User: Which surface of the target, a DRBM domain-containing protein from Bacteroidota, does this antibody Fv cover?

Target: MKTENFTEELHDVQGIKIRVITYQIGNEHYCHVYNLDPGAVIARAGSSTKDLAKQRALQKAKQRLLSATGNH

Starting Fv: VH: EVQLVESGGGLVQPKGSLKLSCAASGFTFSDYYMNWVRQAPGKGLEWVARISPKKHNSATYYADSVKDRFTISRDDSQSMLYLQMNNLKTEDTAMYYCVRLKLFRGIIERYGGLDYWGQGTLVTVSA VL: DIQMTQSTSSLSASLGDRVTISCRASQDIEDNVNWYQQKPDGTVKVLIYYADKLDSGVPSRFSGSGSGTDYSLTISNLEQEDIATYFCQQYFLQRTTFGGGTKLEIK

Computed backbone of the complex, before any changes:
């Protein structure tokens, strides 16, 4: 199986720049979120749809960024 | 050959100040994240601060234990890294290392590891 | 900050042994863990990147494993040159922390 439908977006979450990468293998969609400075993976998720995989990964990333930068 | 040479350590009283320097050579200094890491006598390693390369606007990050007292800076034209230490405390007594961060290159640039360490410069904070 | 706990501060083993050094993170860090060796003379080198990737030139008797919050470094066929203190390091977000270190001695 090969990677298809690769997308990349740049976001800013509370002053932290992140890279959001989505791709598809077969019927499964994946989203990886990276911190850009320096680059490190901060969340990963998979789902049957691109939008849900992305929603899940971004929600995880935002929660982890809030935990690391300030306890709310 | 990568070389990192720290200087500026010494004996200082509590609430005093000290500025550490690190002369870098053997690599394109402006392309690299640079760090200070310290080790108190008989203790483990403690990360102190990092400064990003120029392309990330030389952004700075600090450990909670030194935030608002220490300032990391760089001079890319002279390949120098600095650590300004203010309001020093006895718990700041340590060997201070200048340390380079390696990145993995590829589709995205990723955190590699602390790959080159200087010999260190000793800071002693004592009344 | 994310805390990294090495519950064993000192470990004694024999030449040829297999030893495992553990490291626990205070939260899931998505394999953003390196391992470092500090020799008795104070020199530090990286052994393992990203939980399980061996650095070039590091002997294959070193290996890393783990996920989530629990990570370990394994040294197989222990040699005299492996006398050192071993540190884990997390770099999950913008700030990094080291574990407290595990000092390895050969009996």
């Amino acid at each position: 199986m090969k990677t298809e439908n690769f997308t990349e977006e740049l976001h800013d979450v509370q002053g932290i720049k992140i890279r959001v990468i989505t791709y598809q293998i077969g019927n499964e969609h994946y989203c990886h979120v990276y911190n850009l400075d320096p680059g490190a993976v901060i969340a990963r998720a998979g789902s049957s749809t691109k939008d849900l995989a992305k929603q899940r990964a971004l929600q995880k990333a935002k929660q982890r960024l809030l935990s690391a930068t300030g306890n709310h | 050959e990568v070389q990192l040479v720290e200087s500026g350590g010494g004996l200082v009283q509590p609430k005093g100040s000290l500025k550490l320097s690190c002369a870098a050579s053997g690599f394109t200094f402006s392309d690299y994240y640079m760090n200070w890491v310290r080790q108190a006598p008989g203790k483990g390693l403690e990360w102190v601060a990092r400064i990003s390369p120029k392309k990330h606007n030389s952004a700075t990050y600090y450990a909670d234990s030194v935030k608002d007292r220490f300032t990391i800076s760089r001079d890319d034209s002279q390949s120098m890294l600095y650590l300004q230490m203010n309001n020093l405390k006895t718990e700041d007594t340590a060997m201070y290392y200048c340390v380079r961060l390696k990145l993995f290159r590829g589709i995205i640039e990723r955190y590699g590891g602390l790959d080159y360490w200087g010999q260190g410069t000793l800071v002693t904070v004592s009344a | 900050d994310i805390q990294m706990t090495q519950s064993t501060s000192s470990l004694s083993a024999s030449l040829g042994d297999r030893v495992t050094i553990s490291c626990r993170a205070s939260q899931d860090i998505e394999d953003n863990v390196n391992w470092y060796q500090q020799k008795p003379d104070g020199t530090v080198k990286v052994l393992i990147y990203y939980a399980d990737k061996l650095d070039s030139g590091v002997p294959s008797r070193f290996s890393g494993s783990g996920s989530g919050t629990d990570y370990s470094l394994t040294i197989s066929n222990l040699e005299q040159e492996d006398i050192a203190t071993y540190f884990c390091q997390q770099y999950f977000l913008q700030r990094t922390t080291f574990g407290g270190g595990t000092k390895l001695e050969i009996k």

Reply: It covers the target's L36–V41 loop, the neighboring strands and part of a helix. The heavy chain (HC) surrounds D37 and P38 and reaches R19 and Y34. The light chain (LC) meets hydrophobic V41 and I42 and positively charged R44 and R64.

All structures and outcomes here are computed predictions, not measurements. Binder residues carry HC or LC, while unprefixed residues are the target's. Numbering is sequential along each chain.

User: What does HC L101->N/Y111->S do?

Reply: This CDR-H3 variant is predicted to be deleterious, so the start remains the incumbent, the best design so far. HC Y111 rests against P38 and shares a backbone hydrogen bond with G39; serine instead bonds to the P38 backbone. HC N101 loses leucine's faint contact with P38. Reduced nonpolar cover for the proline may be the cost.

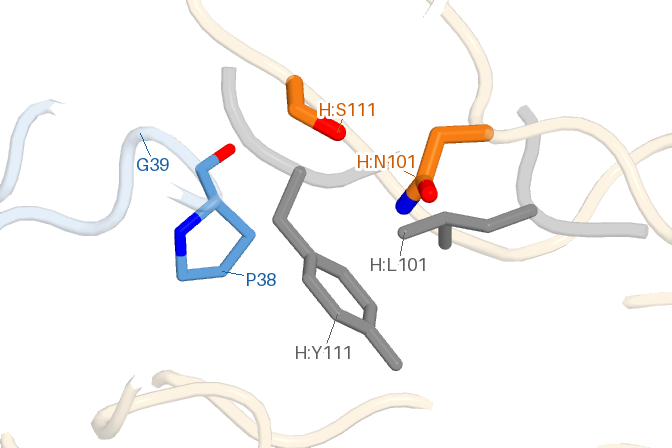
HC L101->N/Y111->S near P38 and G39, with old side chains gray, new ones orange and target residues blue. In every panel, a dashed line is a polar contact in that particular model; the text counts only contacts that most of the models share.

User: And HC N57->G/E109->N with LC Q94->N?

Reply: The prediction is neutral, and the incumbent stays. In CDR-L3, the shorter LC N94 trades contact with I16 for a hydrogen bond to N35, perhaps an even exchange. HC 57 and HC 109 have little or no target contact before or after.

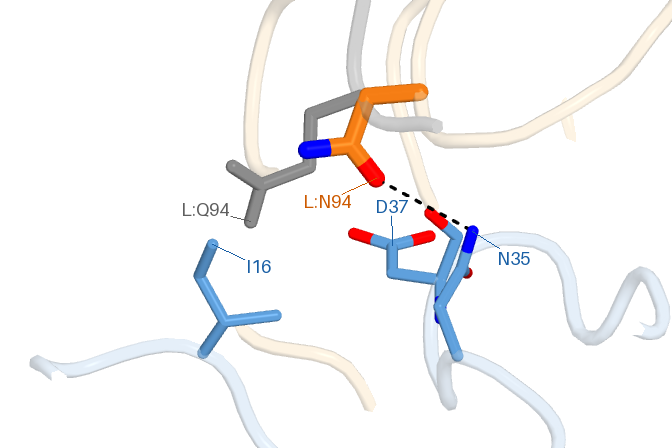
LC Q94->N beside I16, N35 and D37.

User: How about HC R50->G/I108->S with LC E30->D?

Reply: That is predicted to be strongly deleterious and is dropped. HC G50 loses P38, and HC S108 replaces packing against R19 and Y34 with a hydrogen bond to Y34. In CDR-L1, the shorter LC D30 still pairs with R64, but both it and LC D31 lose their salt bridges to R44. Any of these losses could matter.

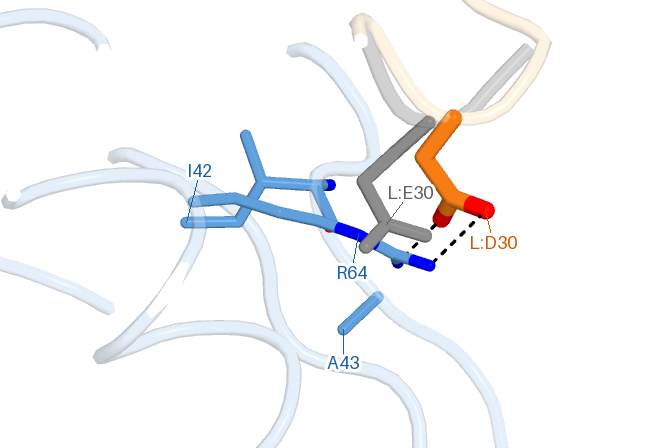
LC E30->D near I42, A43 and R64, with the old binder overlaid on the new pose.

User: What follows from HC H56->Y/E109->N/R110->Y?

Reply: A deleterious effect is predicted, so the start stands. In CDR-H2, the ring at HC 56 shifts from D37 to L36. HC N109 gains a backbone hydrogen bond to Y34, while HC Y110 loses arginine's glancing contacts with Y34 and G39. These changes do not clearly explain the decline.

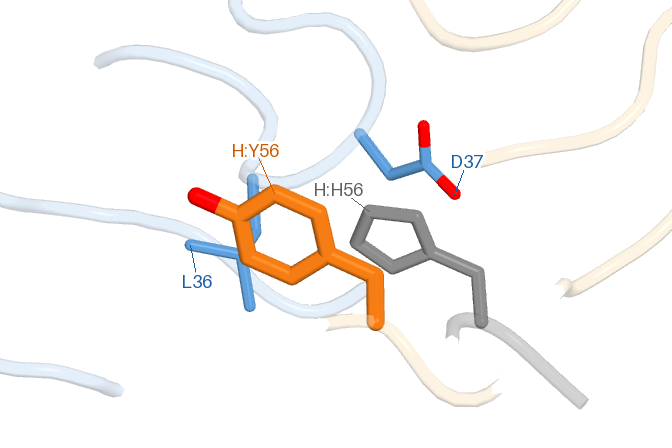
HC H56->Y beside L36 and D37.

User: What about LC E30->R/Y91->W/R95->F?

Reply: This variant is predicted to be strongly deleterious and is discarded. It cannot be placed reliably on the target, so its contacts are unknown. Arginine at LC 30 plausibly repels R44 and R64, glutamate's former partners, though the new aromatics at peripheral CDR-L3 positions could also interfere.

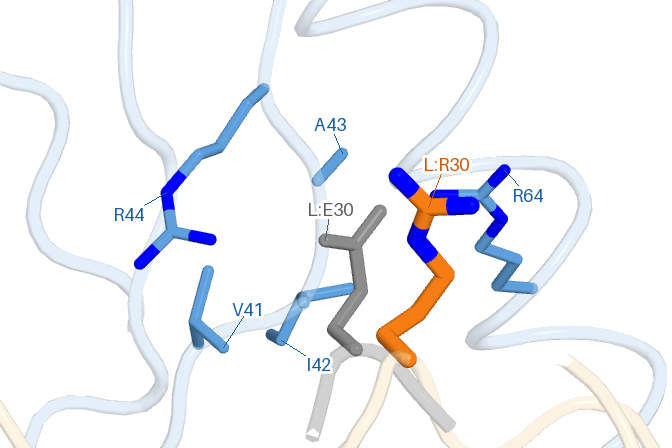
LC E30->R with I42, R44 and R64.

User: And HC R110->L with LC F92->L?

Reply: The pair is predicted to be beneficial and gives a new incumbent. HC L110 settles against Y34 and G39, which arginine only grazes. LC L92 keeps I42 but releases R64, and LC Q94 gains a hydrogen bond to the D37 backbone. A closer fit of either loop may be responsible.

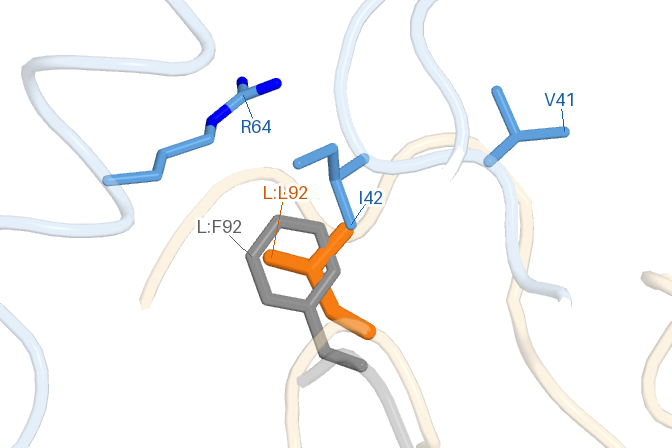
LC F92->L near V41, I42 and R64.

User: From there, what does HC Y33->S/H56->F/E109->L do?

Reply: It is predicted to be beneficial, and all three mutations carry forward. In CDR-H1, HC S33 keeps the hydrogen bond to D37 without tyrosine's bulk, possibly making room for the new salt bridge between HC R50 and D37. HC F56 spreads from D37 onto K17 and L36, while HC L109 stays marginal. HC I107 gains contacts with F6 and R19 as HC I108 loses its packing.

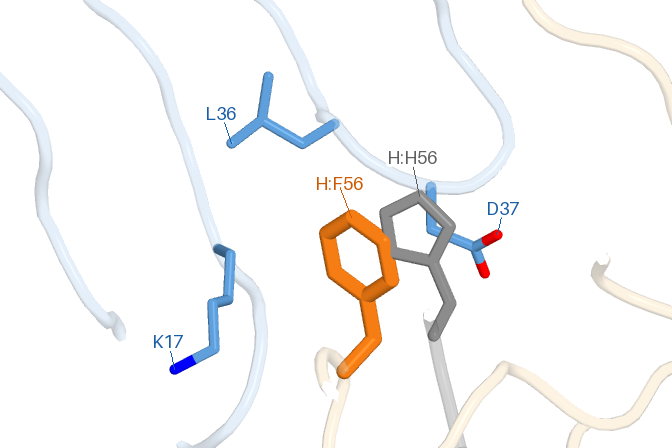
HC H56->F with K17, L36 and D37.

User: How does LC E30->Y/L92->I/Q94->N fare?

Reply: It is predicted to be deleterious, leaving the incumbent in place. LC Y30 lies against A43 and R64 but cannot replace glutamate's salt bridges to R44, K60 and R64. LC I92 loosens on I42, and LC N94 on I16 and N35. Lost charge pairing is a likely contributor.

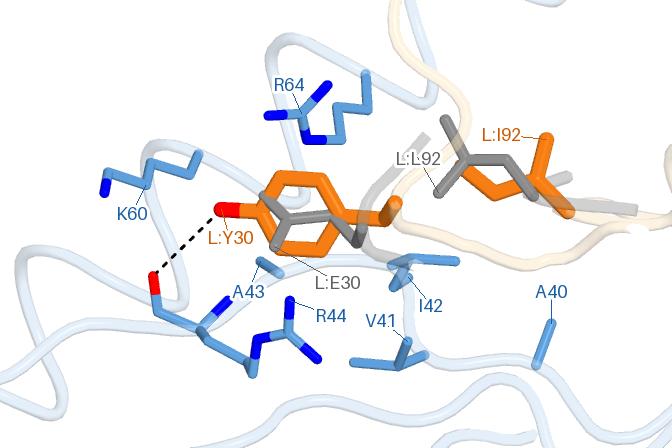
LC E30->Y/L92->I near I42, R44, K60 and R64.

User: And HC G106->S/L110->R/G112->K?

Reply: This variant is predicted to be beneficial and becomes the incumbent. HC S106 and HC K112 make no lasting target contact, and the backbone bond from HC 112 to G39 disappears. The restored HC R110 keeps Y34 but not G39. Meanwhile HC I107 gains I21, and HC I108 regains R19 and Y34, suggesting an indirect benefit through the shape of CDR-H3.

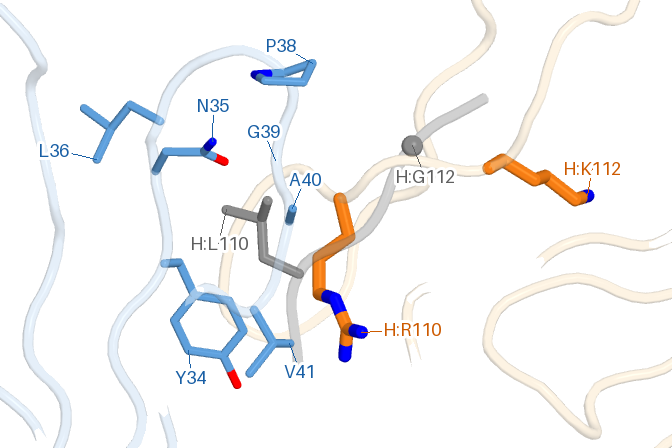
HC L110->R/G112->K near Y34, P38 and G39.

User: What happens with HC S33->N/S52->H/L109->F?

Reply: The predicted effect is strongly deleterious, so none is kept. HC N33 still bonds to D37, but HC H52 loses serine's hydrogen bond there, and HC R50 loses its salt bridge. Larger residues may crowd the aspartate. HC F109 finds no stable partner, while HC I108 and HC R110 come away from Y34.

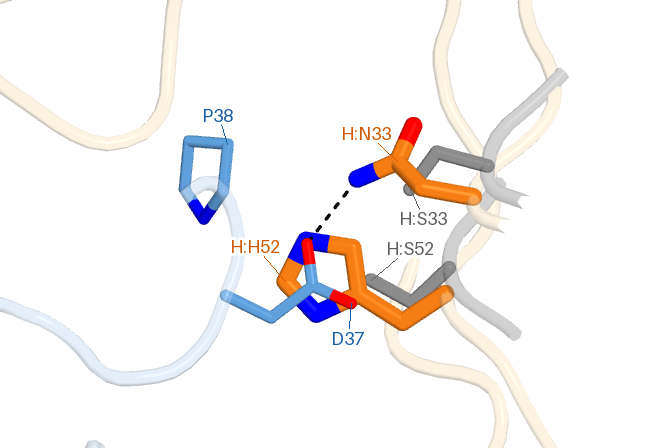
HC S33->N/S52->H beside D37 and P38.

User: What about HC R50->K/L109->R with LC L92->M?

Reply: Together they are predicted to be deleterious, and the incumbent holds. HC K50 preserves the D37 salt bridge but loses P38, perhaps for lack of arginine's broad, flat tip. HC R109 remains peripheral. LC M92 adds R64 and a backbone bond to N35, yet contacts with I16 and I21 fade elsewhere, so the cause is uncertain.

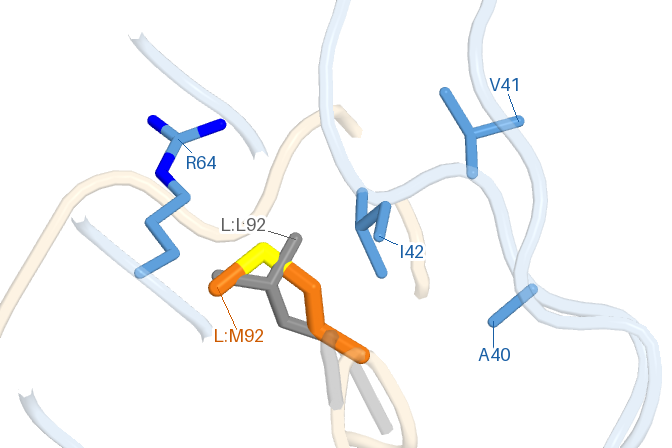
LC L92->M near V41, I42 and R64.

User: And HC F56->Q with LC L92->Q?

Reply: This pair is predicted to be neutral and is not adopted. HC Q56 keeps D37 but gives up L36, and HC S33 loses its D37 bond. LC Q92 swaps packing against I42 for a hydrogen bond to its backbone, suggesting that this site accepts polar chemistry too.

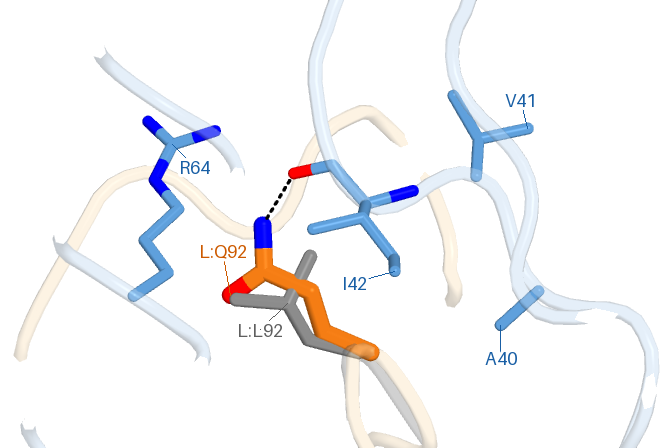
LC L92->Q near V41, I42 and R64.

User: How about HC F56->Y/I107->Y with LC R95->Q?

Reply: Neutral is again the prediction, with no change of incumbent. HC Y56 retains L36 and D37, and LC 95 stays clear of the target. HC Y107 keeps I21 and adds F6 and a hydrogen bond to E8, so extra contacts need not improve a design.

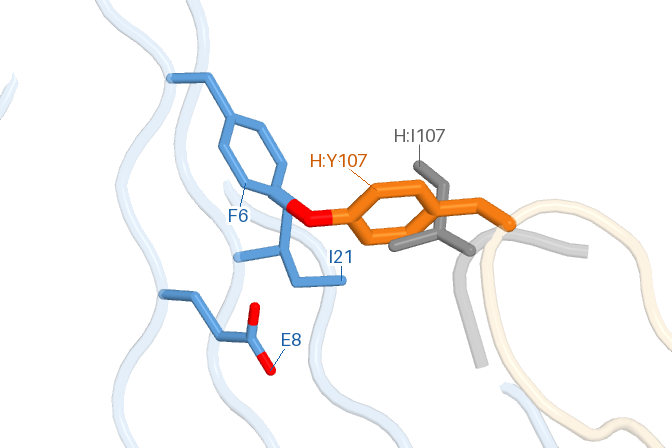
HC I107->Y with F6, E8 and I21.

User: What does HC S52->Y/F56->I/I108->V do?

Reply: It is predicted to be strongly deleterious and is set aside. HC Y52 touches D37 without serine's hydrogen bond, HC I56 loses L36, and the shorter HC V108 leaves R19 and only skims Y34. The backbone bond between HC Y111 and G39 also goes. Both CDR-H2 and CDR-H3 appear to fit less closely.

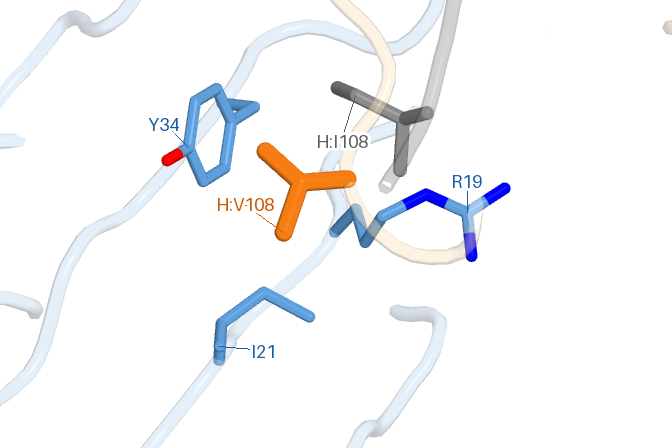
HC I108->V near R19, I21 and Y34.

User: And HC F56->H with LC L92->M/Q94->N?

Reply: The variant is predicted to be neutral, so the incumbent remains. HC H56 still covers L36 and D37. LC N94 loses I16 and the hydrogen bonds to N35 and D37. Possibly in compensation, LC M92 gains R64 and a backbone bond to N35, and LC D28 pairs with R64.

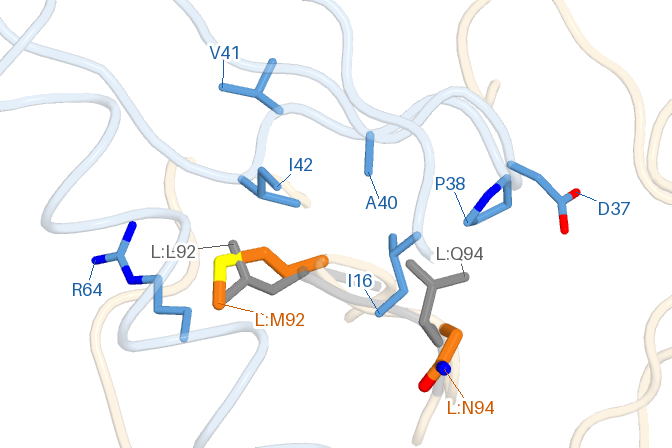
LC L92->M/Q94->N near I16, D37, I42 and R64.

User: Which design is best overall?

Reply: The incumbent carrying HC Y33->S/H56->F/G106->S/E109->L/G112->K and LC F92->L. Together these mutations are predicted to be strongly beneficial relative to the start, and the interface is modelled with confidence.

Final Fv: VH: EVQLVESGGGLVQPKGSLKLSCAASGFTFSDYSMNWVRQAPGKGLEWVARISPKKFNSATYYADSVKDRFTISRDDSQSMLYLQMNNLKTEDTAMYYCVRLKLFRSIILRYKGLDYWGQGTLVTVSA VL: DIQMTQSTSSLSASLGDRVTISCRASQDIEDNVNWYQQKPDGTVKVLIYYADKLDSGVPSRFSGSGSGTDYSLTISNLEQEDIATYFCQQYLLQRTTFGGGTKLEIK

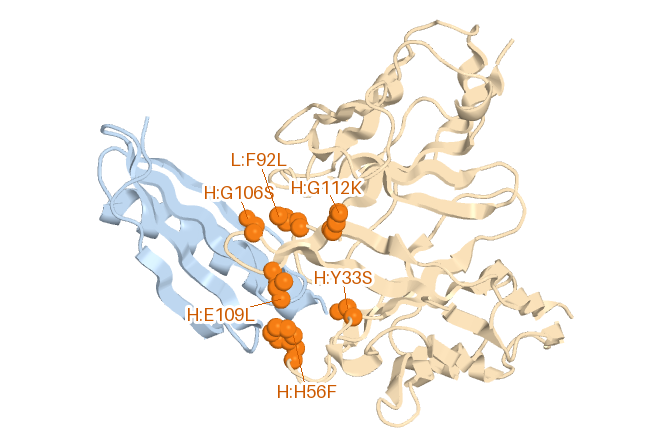
The final complex, with the target pale blue, the binder pale orange and side chains that differ from the start as orange spheres.

User: What does this target want from a binder?

Reply: Because the mutations come in groups, preferences at single positions are inferences. Around D37 and P38, the predictions favor small hydrogen-bond donors at HC 33 and HC 52, arginine at HC 50 and tyrosine at HC 111. They also favor sizable hydrophobic side chains at HC 107 and HC 108 against I21, R19 and Y34. Acidic LC E30 suits the R44, K60 and R64 patch, with LC D31 helping at R44, while LC L92 and LC L93 cover I42.

There is latitude elsewhere: neutral variants include glutamine, tyrosine or histidine at HC 56, and glutamine or methionine at LC 92. The predictions disfavor combinations that put bulk at HC 52, replace HC R50, shrink HC I108 or HC Y111, or shorten LC E30 or remove its negative charge.